# Fitting Two Helices to a Crystallin Domain

A phenylalanine on a loop marks this binding site, beside strands that mix isoleucines with aspartates. The target is a Streptomyces killer toxin-like beta/gamma crystallin domain-containing protein from Nonomuraea, and the binder is a 68-residue miniprotein that meets it with two helices. All structures and binding changes here are computed predictions, not measurements.

Target sequence: MRKRSATLAAAAFALGFTGLTATPALAIDNVVCRDGAGFTEIHNEKRHCFANAGSADVYIADVYKINAGNNNITIIYGEYPNQNHNFKSIQINKWGEETFNPRIFVQDVIIK

Starting binder: QPPARSASEAARDAEEDRADYIELRSLLSQIRQLLAGGAGDSPEFDQTEENLLRFIRRVEEKNKARAQ

Computed backbone of the complex, before any changes:
């Protein structure tokens, strides 16, 4: 609502955050990869880099490597893309790297 | 190799797997809400994540037993 009067808009900002805080949550998302930035990386045919603490349904197939970066992470994954019932988890400590030989299907990523 | 099961056992396994997936999504939704609210360092997050990991371990053990 308010939109143009600065004083009332600032107060309404504080009160009106309910929809913004609930809806546009910043979740883990693809960001431009940068060496040394400490991003979590998930590697398949592409290099997927994630910033921001959070949890996201990523559904990335054919993953062969995960670097935790500067984060303690939990990965929920399956061995095959179409096998929701055979899910597993792995925790990877900061700067840890895990490789997967057969490749995995990553369902969810949790960055603390 | 996938476990060999009778038709009735396969149907029961499918029901259990559906229930397990629903529970997984529920726990992940709780995790997501806690992190979006900035509660990732809270005891509540720690408890919820521990519950998630313990639950997934139970699913892993069940799948190992089925595969024998």
């Amino acid at each position: 609502m308010r939109k143009r009067s600065a004083t009332l808009a600032a107060a309404a900002f504080a009160l009106g955050f309910t929809g913004l805080t609930a809806t546009p949550a910043l979740a883990i998302d693809n960001v431009v990869c940068r060496d040394g930035a400490g991003f979590t990386e998930i590697h398949n045919e592409k290099r997927h880099c994630f910033a921001n603490a959070g949890s996201a349904d990523v559904y990335i197939a054919d993953v062969y490597k995960i670097n935790a970066g500067n984060n303690n992470i939990t990965i929920i994954y399956g061995e095959y893309p179409n096998q929701n019932h055979n899910f597993k988890s792995i925790q990877i400590n900061k700067w840890g790297e895990e490789t997967f030989n057969p490749r995995i299907f990553v369902q969810d990523v949790i960055i603390k | 190799q996938p476990p060999a099961r009778s038709a009735s056992e396969a149907a029961r396994d499918a029901e259990e797997d559906r229930a397990d997936y629903i529970e997984l999504r529920s726990l992940l939704s709780q995790i997501r809400q806690l992190l979006a609210g900035g509660a990732g360092d809270s005891p509540e997050f720690d408890q919820t994540e521990e519950n998630l990991l313990r639950f997934i371990r139970r699913v892993e053990e069940k799948n190992k037993a089925r595969a024998q």

Each design is made from, and compared with, the best so far, called the parent sequence. Substitutions are always in the binder.

## Along the target's strands

Problem: Ile56, on helix 2, nestles against the target's Ile76, Phe87, Lys88 and Ser89. What does Ile56Glu do?

Solution: It is expected to reduce affinity sharply, and no reliable bound structure emerges. Burying a carboxylate beside nonpolar side chains is probably costly.

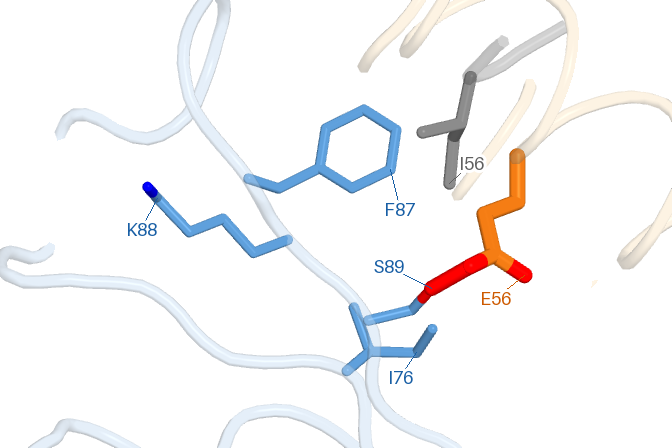
Ile56Glu beside target Ile76, Phe87, Lys88 and Ser89, with the old side chain gray, the new one orange and target residues blue. These views use one predicted model apiece and draw its polar contacts as dashes; the text counts only contacts that most of the models share.

Problem: Glu49, on helix 2, hydrogen-bonds to target Thr74 and forms a salt bridge with target Lys112. How does Glu49Lys fare?

Solution: The reversal is expected to hurt badly, leaving the binder's placement uncertain. Attraction to Lys112 likely becomes repulsion.

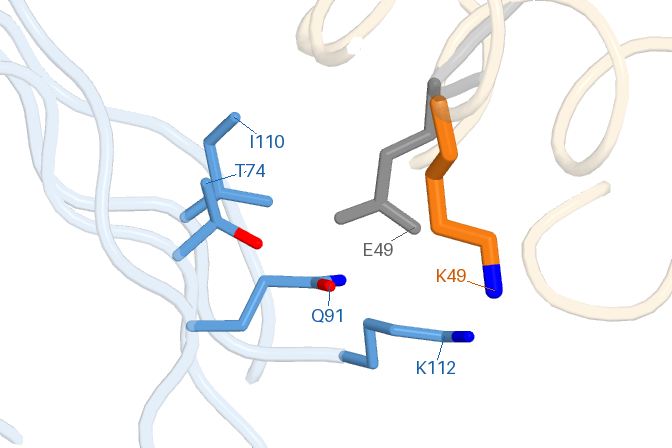
Glu49Lys overlaid on the parent structure, near target Thr74 and Lys112.

Problem: Leu24, on helix 1, touches the target's Ile76 and Phe87. What follows from Leu24Gln?

Solution: This is expected to reduce affinity. Glutamine keeps the Phe87 contact but loses Ile76, suggesting that a polar amide suits this oily patch poorly.

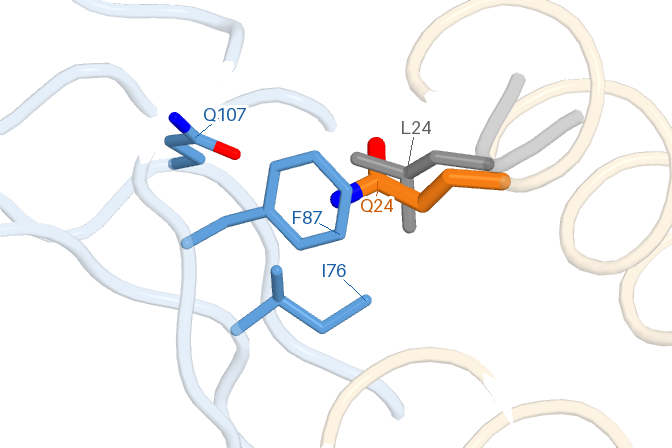
Leu24Gln with target Ile76, Phe87 and Gln107.

Problem: One turn along, Leu28 rests on the target's Ile76, Asp108 and Ile110. Does Leu28Ile matter?

Solution: Predicted affinity holds about level, and the parent sequence stays. Isoleucine retains Ile76 and Asp108 but not Ile110, so the exact hydrophobic shape seems negotiable.

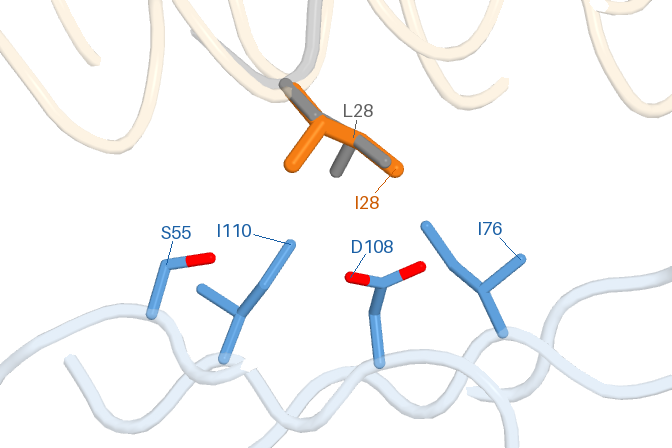
Leu28Ile with target Ile76, Asp108 and Ile110.

Problem: Leu53, on helix 2, leans on target Gln91. What about Leu53His?

Solution: It is expected to hurt. Histidine keeps that contact and adds a hydrogen bond to Gln91, while binder Ala36 meets target Leu26 and binder Leu28 and Leu52 lose target Ile76. These shifts give no clear cause, though the new bond may not repay stripping water from histidine.

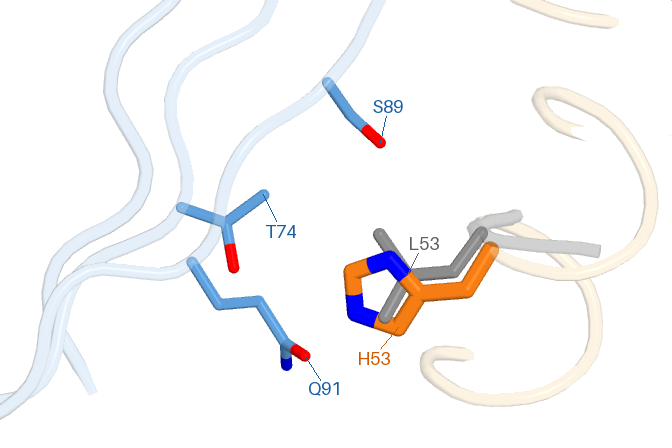
Leu53His with target Thr74, Ser89 and Gln91.

## The acidic patch and the phenylalanine loop

Problem: Arg32, on helix 1, lies against target Ser55, hydrogen-bonds to its backbone and forms a salt bridge with target Asp57. What does Arg32His bring?

Solution: It is expected to reduce affinity greatly, with no dependable model of the complex. Short and mostly neutral, histidine probably cannot sustain the salt bridge.

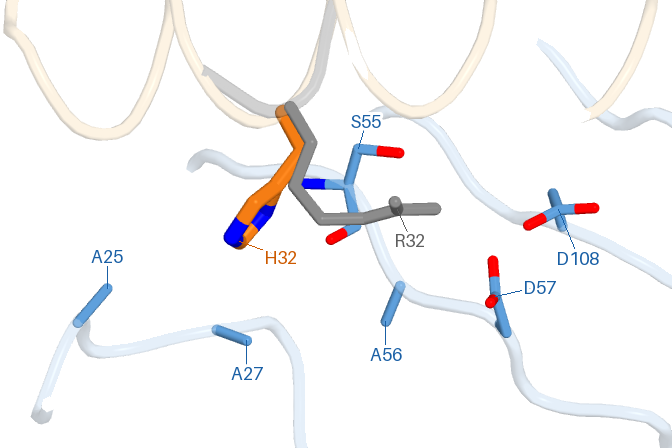
Arg32His overlaid on the parent structure, near target Ser55, Asp57 and Asp108.

Problem: Asp20, on helix 1, only grazes target Phe87. How does Asp20Gly compare?

Solution: Little change in affinity is expected, and it is not kept. Glycine also just brushes Phe87, suggesting a peripheral position. Binder Arg32 trades its packing against target Ser55 for a hydrogen bond.

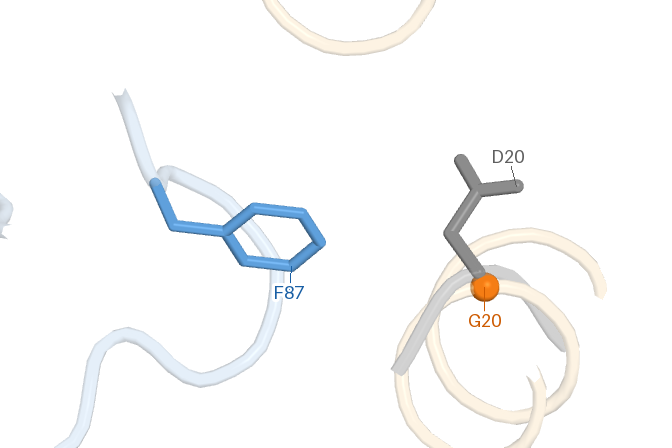
Asp20Gly beside target Phe87.

Problem: Arg32 engages the target's Ser55 and Asp57 in the parent sequence. What happens with Arg32Pro?

Solution: Proline is expected to hurt severely, and the binder cannot be placed with confidence. It removes the charge and probably distorts helix 1 too.

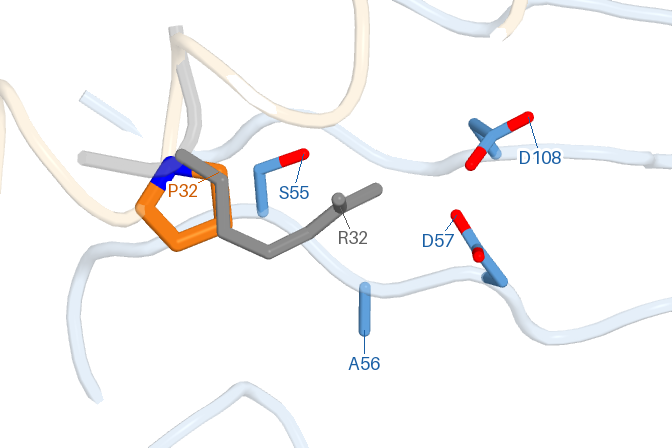
Arg32Pro overlaid on the parent structure, near target Ser55 and Asp57.

Problem: On helix 2, Phe55 meets target Phe87 and Glu60 lies along target Lys88. What do Phe55Gln and Glu60Asp do together?

Solution: The pair is expected to reduce affinity steeply, and no trustworthy arrangement appears. Lost aromatic packing, a shorter acid beside Lys88, or both could be responsible.

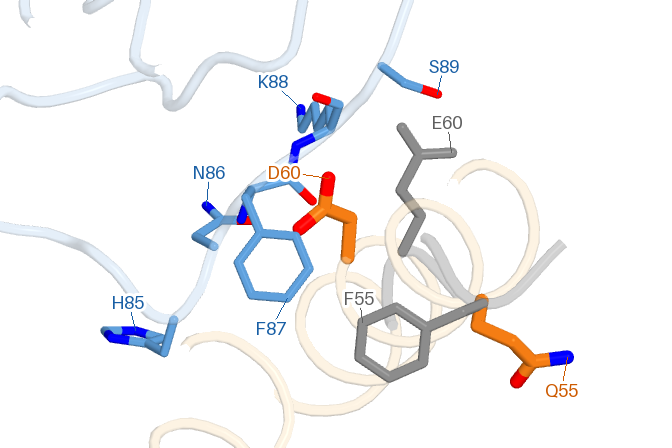
Phe55Gln and Glu60Asp overlaid on the parent structure, near target Phe87 and Lys88.

Problem: How does Arg32Lys fare, where arginine touches target Ser55 and pairs with target Asp57?

Solution: It is expected to enhance affinity and joins the parent sequence. Lysine keeps the Ser55 packing and the Asp57 salt bridge, without the backbone hydrogen bond. Alongside histidine and proline, this suggests that a long, positive side chain is what counts, though the contacts do not explain lysine's edge over arginine.

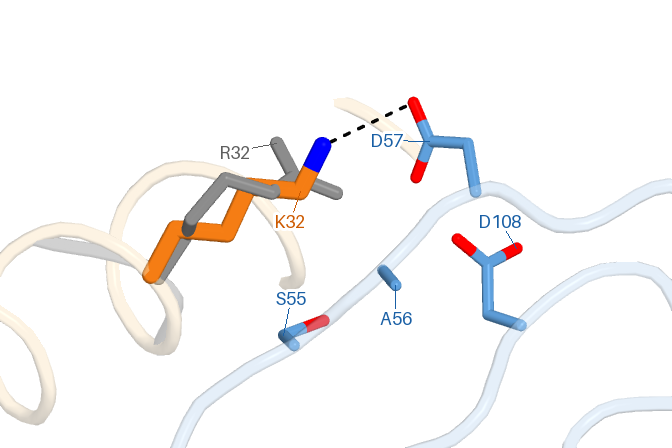
Arg32Lys with target Ser55, Asp57 and Asp108.

## From the loop to the target's C-terminus

Problem: Asp17, on helix 1, touches target His85. Asn63, on helix 2, sits against target Asn86 and hydrogen-bonds to it and to the His85 backbone. What comes of Asp17Asn with Asn63Leu?

Solution: Together they are expected to hurt greatly, leaving the complex uncertain. Leucine's side chain cannot make those hydrogen bonds, a plausible cause, but the lost charge at 17 may contribute.

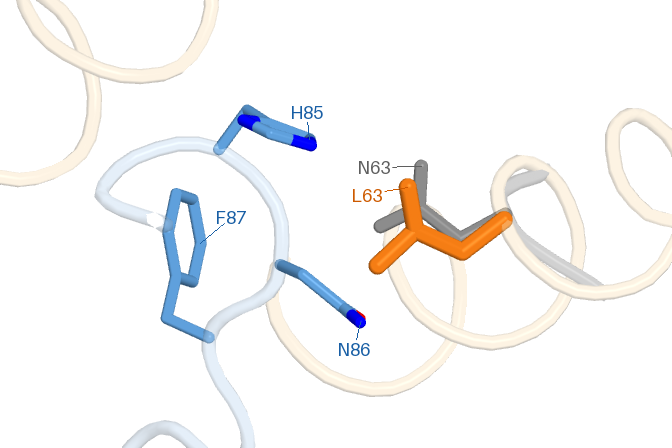
Asn63Leu overlaid on the parent structure, near target His85, Asn86 and Phe87.

Problem: Ile31, on helix 1, contacts target Ile110, while Ile56 covers the target's Ile76 and Phe87 through Ser89. What about Ile31Tyr plus Ile56Glu?

Solution: This design is expected to reduce affinity drastically and yields no credible bound structure. Ile56Glu did similar damage alone, so the tyrosine cannot be judged.

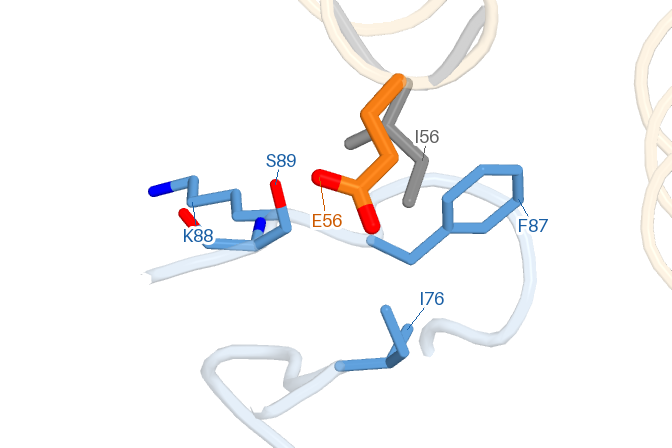
Ile56Glu overlaid on the parent structure, near target Ile76, Phe87, Lys88 and Ser89.

Problem: Phe45, early in helix 2, rests against the target's terminal Lys112. What does Phe45Tyr change?

Solution: It is expected to help and is carried forward. Tyrosine keeps the contact, and binder Tyr21 gains a hydrogen bond to target Tyr59. The hydroxyl may suit this polar edge, though it shows no bond of its own.

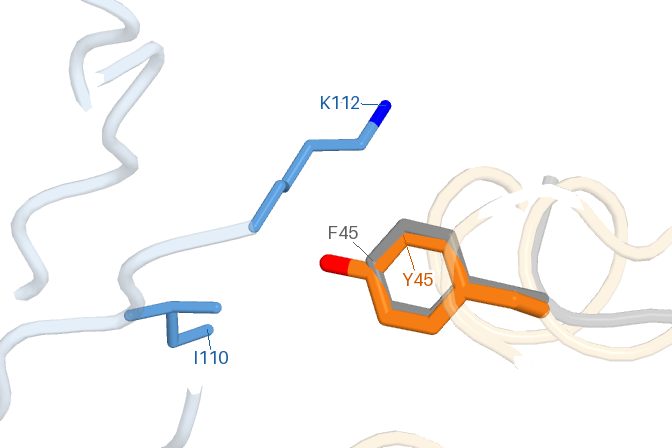
Phe45Tyr with target Ile110 and Lys112.

Problem: Asp20 skims target Phe87, and Ile56 touches the target's Ile76, Phe87, Lys88 and Ser89. How do Asp20Asn and Ile56Val fare together?

Solution: They are expected to enhance affinity, and both enter the parent sequence. Asn20 still skims Phe87, while Val56 keeps every partner except Ile76. Binder Arg25 gains a hydrogen bond to target Gln107, and binder Leu53 regains contact with target Gln91. Binder Leu28 and Leu52 leave Ile76, and the Tyr21 bond to target Tyr59 disappears. Unlike glutamate, valine presumably preserves the nonpolar fit, but neither substitution can be credited alone.

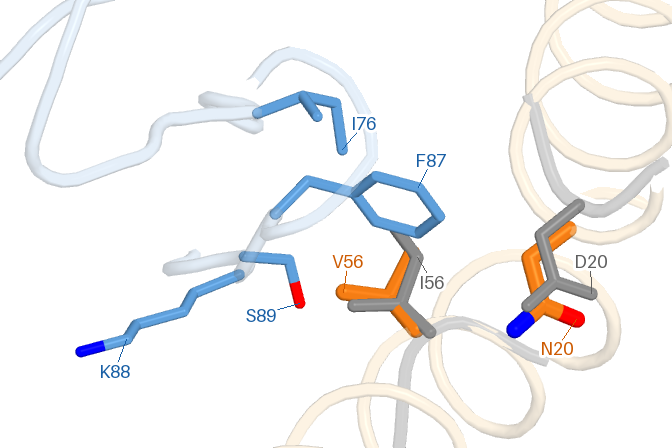
Ile56Val and Asp20Asn with target Ile76, Phe87, Lys88 and Ser89.

## The loop's polar rim and the binder's outer surface

Problem: Asn63 hydrogen-bonds to target Asn86. What is the effect of Asn63Phe?

Solution: It is expected to hurt heavily, with no reliable placement of the binder. The ring cannot replace the amide's hydrogen bond and may crowd the loop.

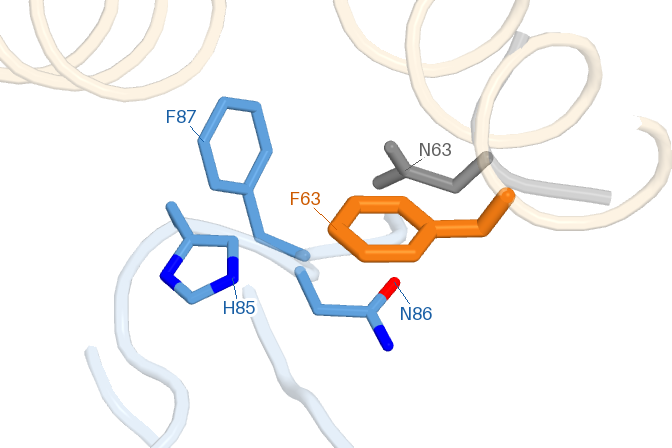
Asn63Phe overlaid on the parent structure, near target His85, Asn86 and Phe87.

Problem: Ala4, in the binder's opening loop, has no lasting target contact. Does Ala4Pro register?

Solution: Affinity is expected to stay similar, so the parent sequence stands. Proline also finds no steady partner, which probably explains why.

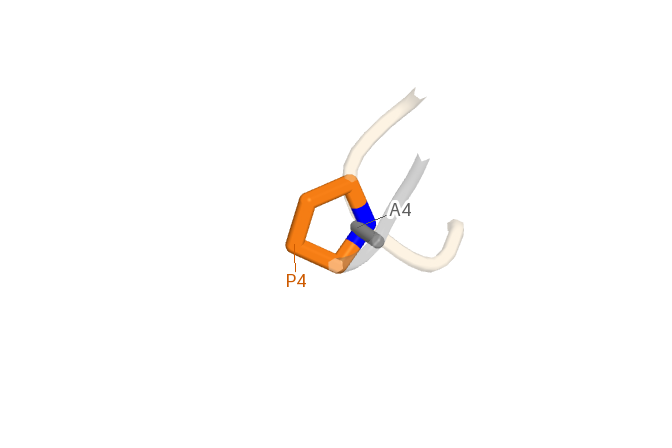
Ala4Pro, with no target residue close enough to draw.

Problem: Glu50, on helix 2, has no regular partner on the target. What does Glu50Ser do?

Solution: It is predicted to be roughly neutral and is set aside. Serine is likewise unengaged, so this charge seems dispensable.

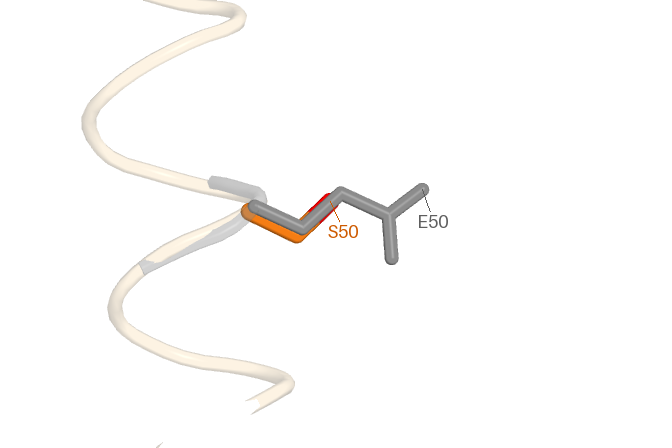
Glu50Ser, with no target residue within drawing range.

Problem: Ala10, on helix 1, makes no consistent target contact, while Asn63 bonds to target Asn86. What about Ala10Leu with Asn63Phe?

Solution: The combination is expected to reduce affinity sharply, and its bound geometry is uncertain. Asn63Phe alone behaves similarly, making it the likely cause.

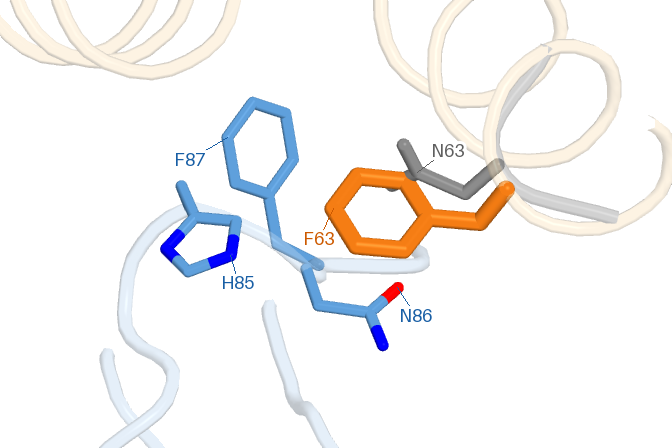
Asn63Phe superimposed on the parent structure, beside target His85, Asn86 and Phe87.

Problem: Neither Arg18, on helix 1, nor Glu50 steadily touches the target. How do Arg18Glu and Glu50Ser fare?

Solution: Predicted affinity is about unchanged, and neither is kept. Both new residues stay unengaged. Binder Arg25 loses its hydrogen bond to target Gln107, suggesting that this bond matters little.

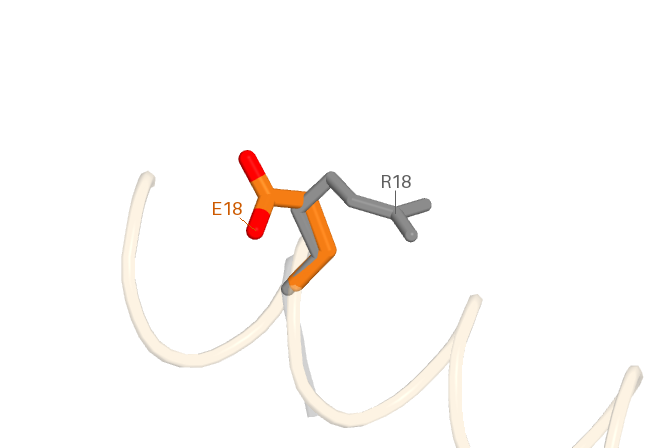
Arg18Glu, with no target residue near enough to show.

## What this target wants

The best design carries Asp20Asn, Arg32Lys, Phe45Tyr and Ile56Val, which together are expected to enhance affinity greatly over the start.

Final binder: QPPARSASEAARDAEEDRANYIELRSLLSQIKQLLAGGAGDSPEYDQTEENLLRFVRRVEEKNKARAQ

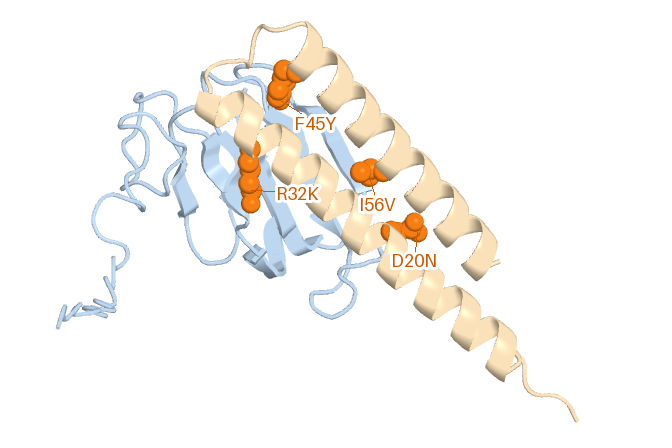
The final complex, with the target pale blue, the binder pale orange and side chains that differ from the start as orange spheres.

The predictions favor nonpolar cover for target Phe87, supplied by binder Leu24, Phe55, Val56 and Val59, with Leu28 and Ile31 continuing over target Ile110. They favor long, positive side chains at the acidic patch: binder Lys32 pairs with target Asp57, and binder Arg25, never varied, pairs with target Asp57 and Asp108.

At the edges, they favor a small amide, binder Asn63, for target Asn86, and binder Tyr45 against target Lys112. An acid near that lysine also appears useful, although in the final model the salt bridge comes from binder Asp46 instead of Glu49.

In the binder, the predictions argue against glutamate at 56, glutamine at 24, histidine at 53, lysine at 49, histidine or proline at 32, and a bulky nonpolar side chain at 63.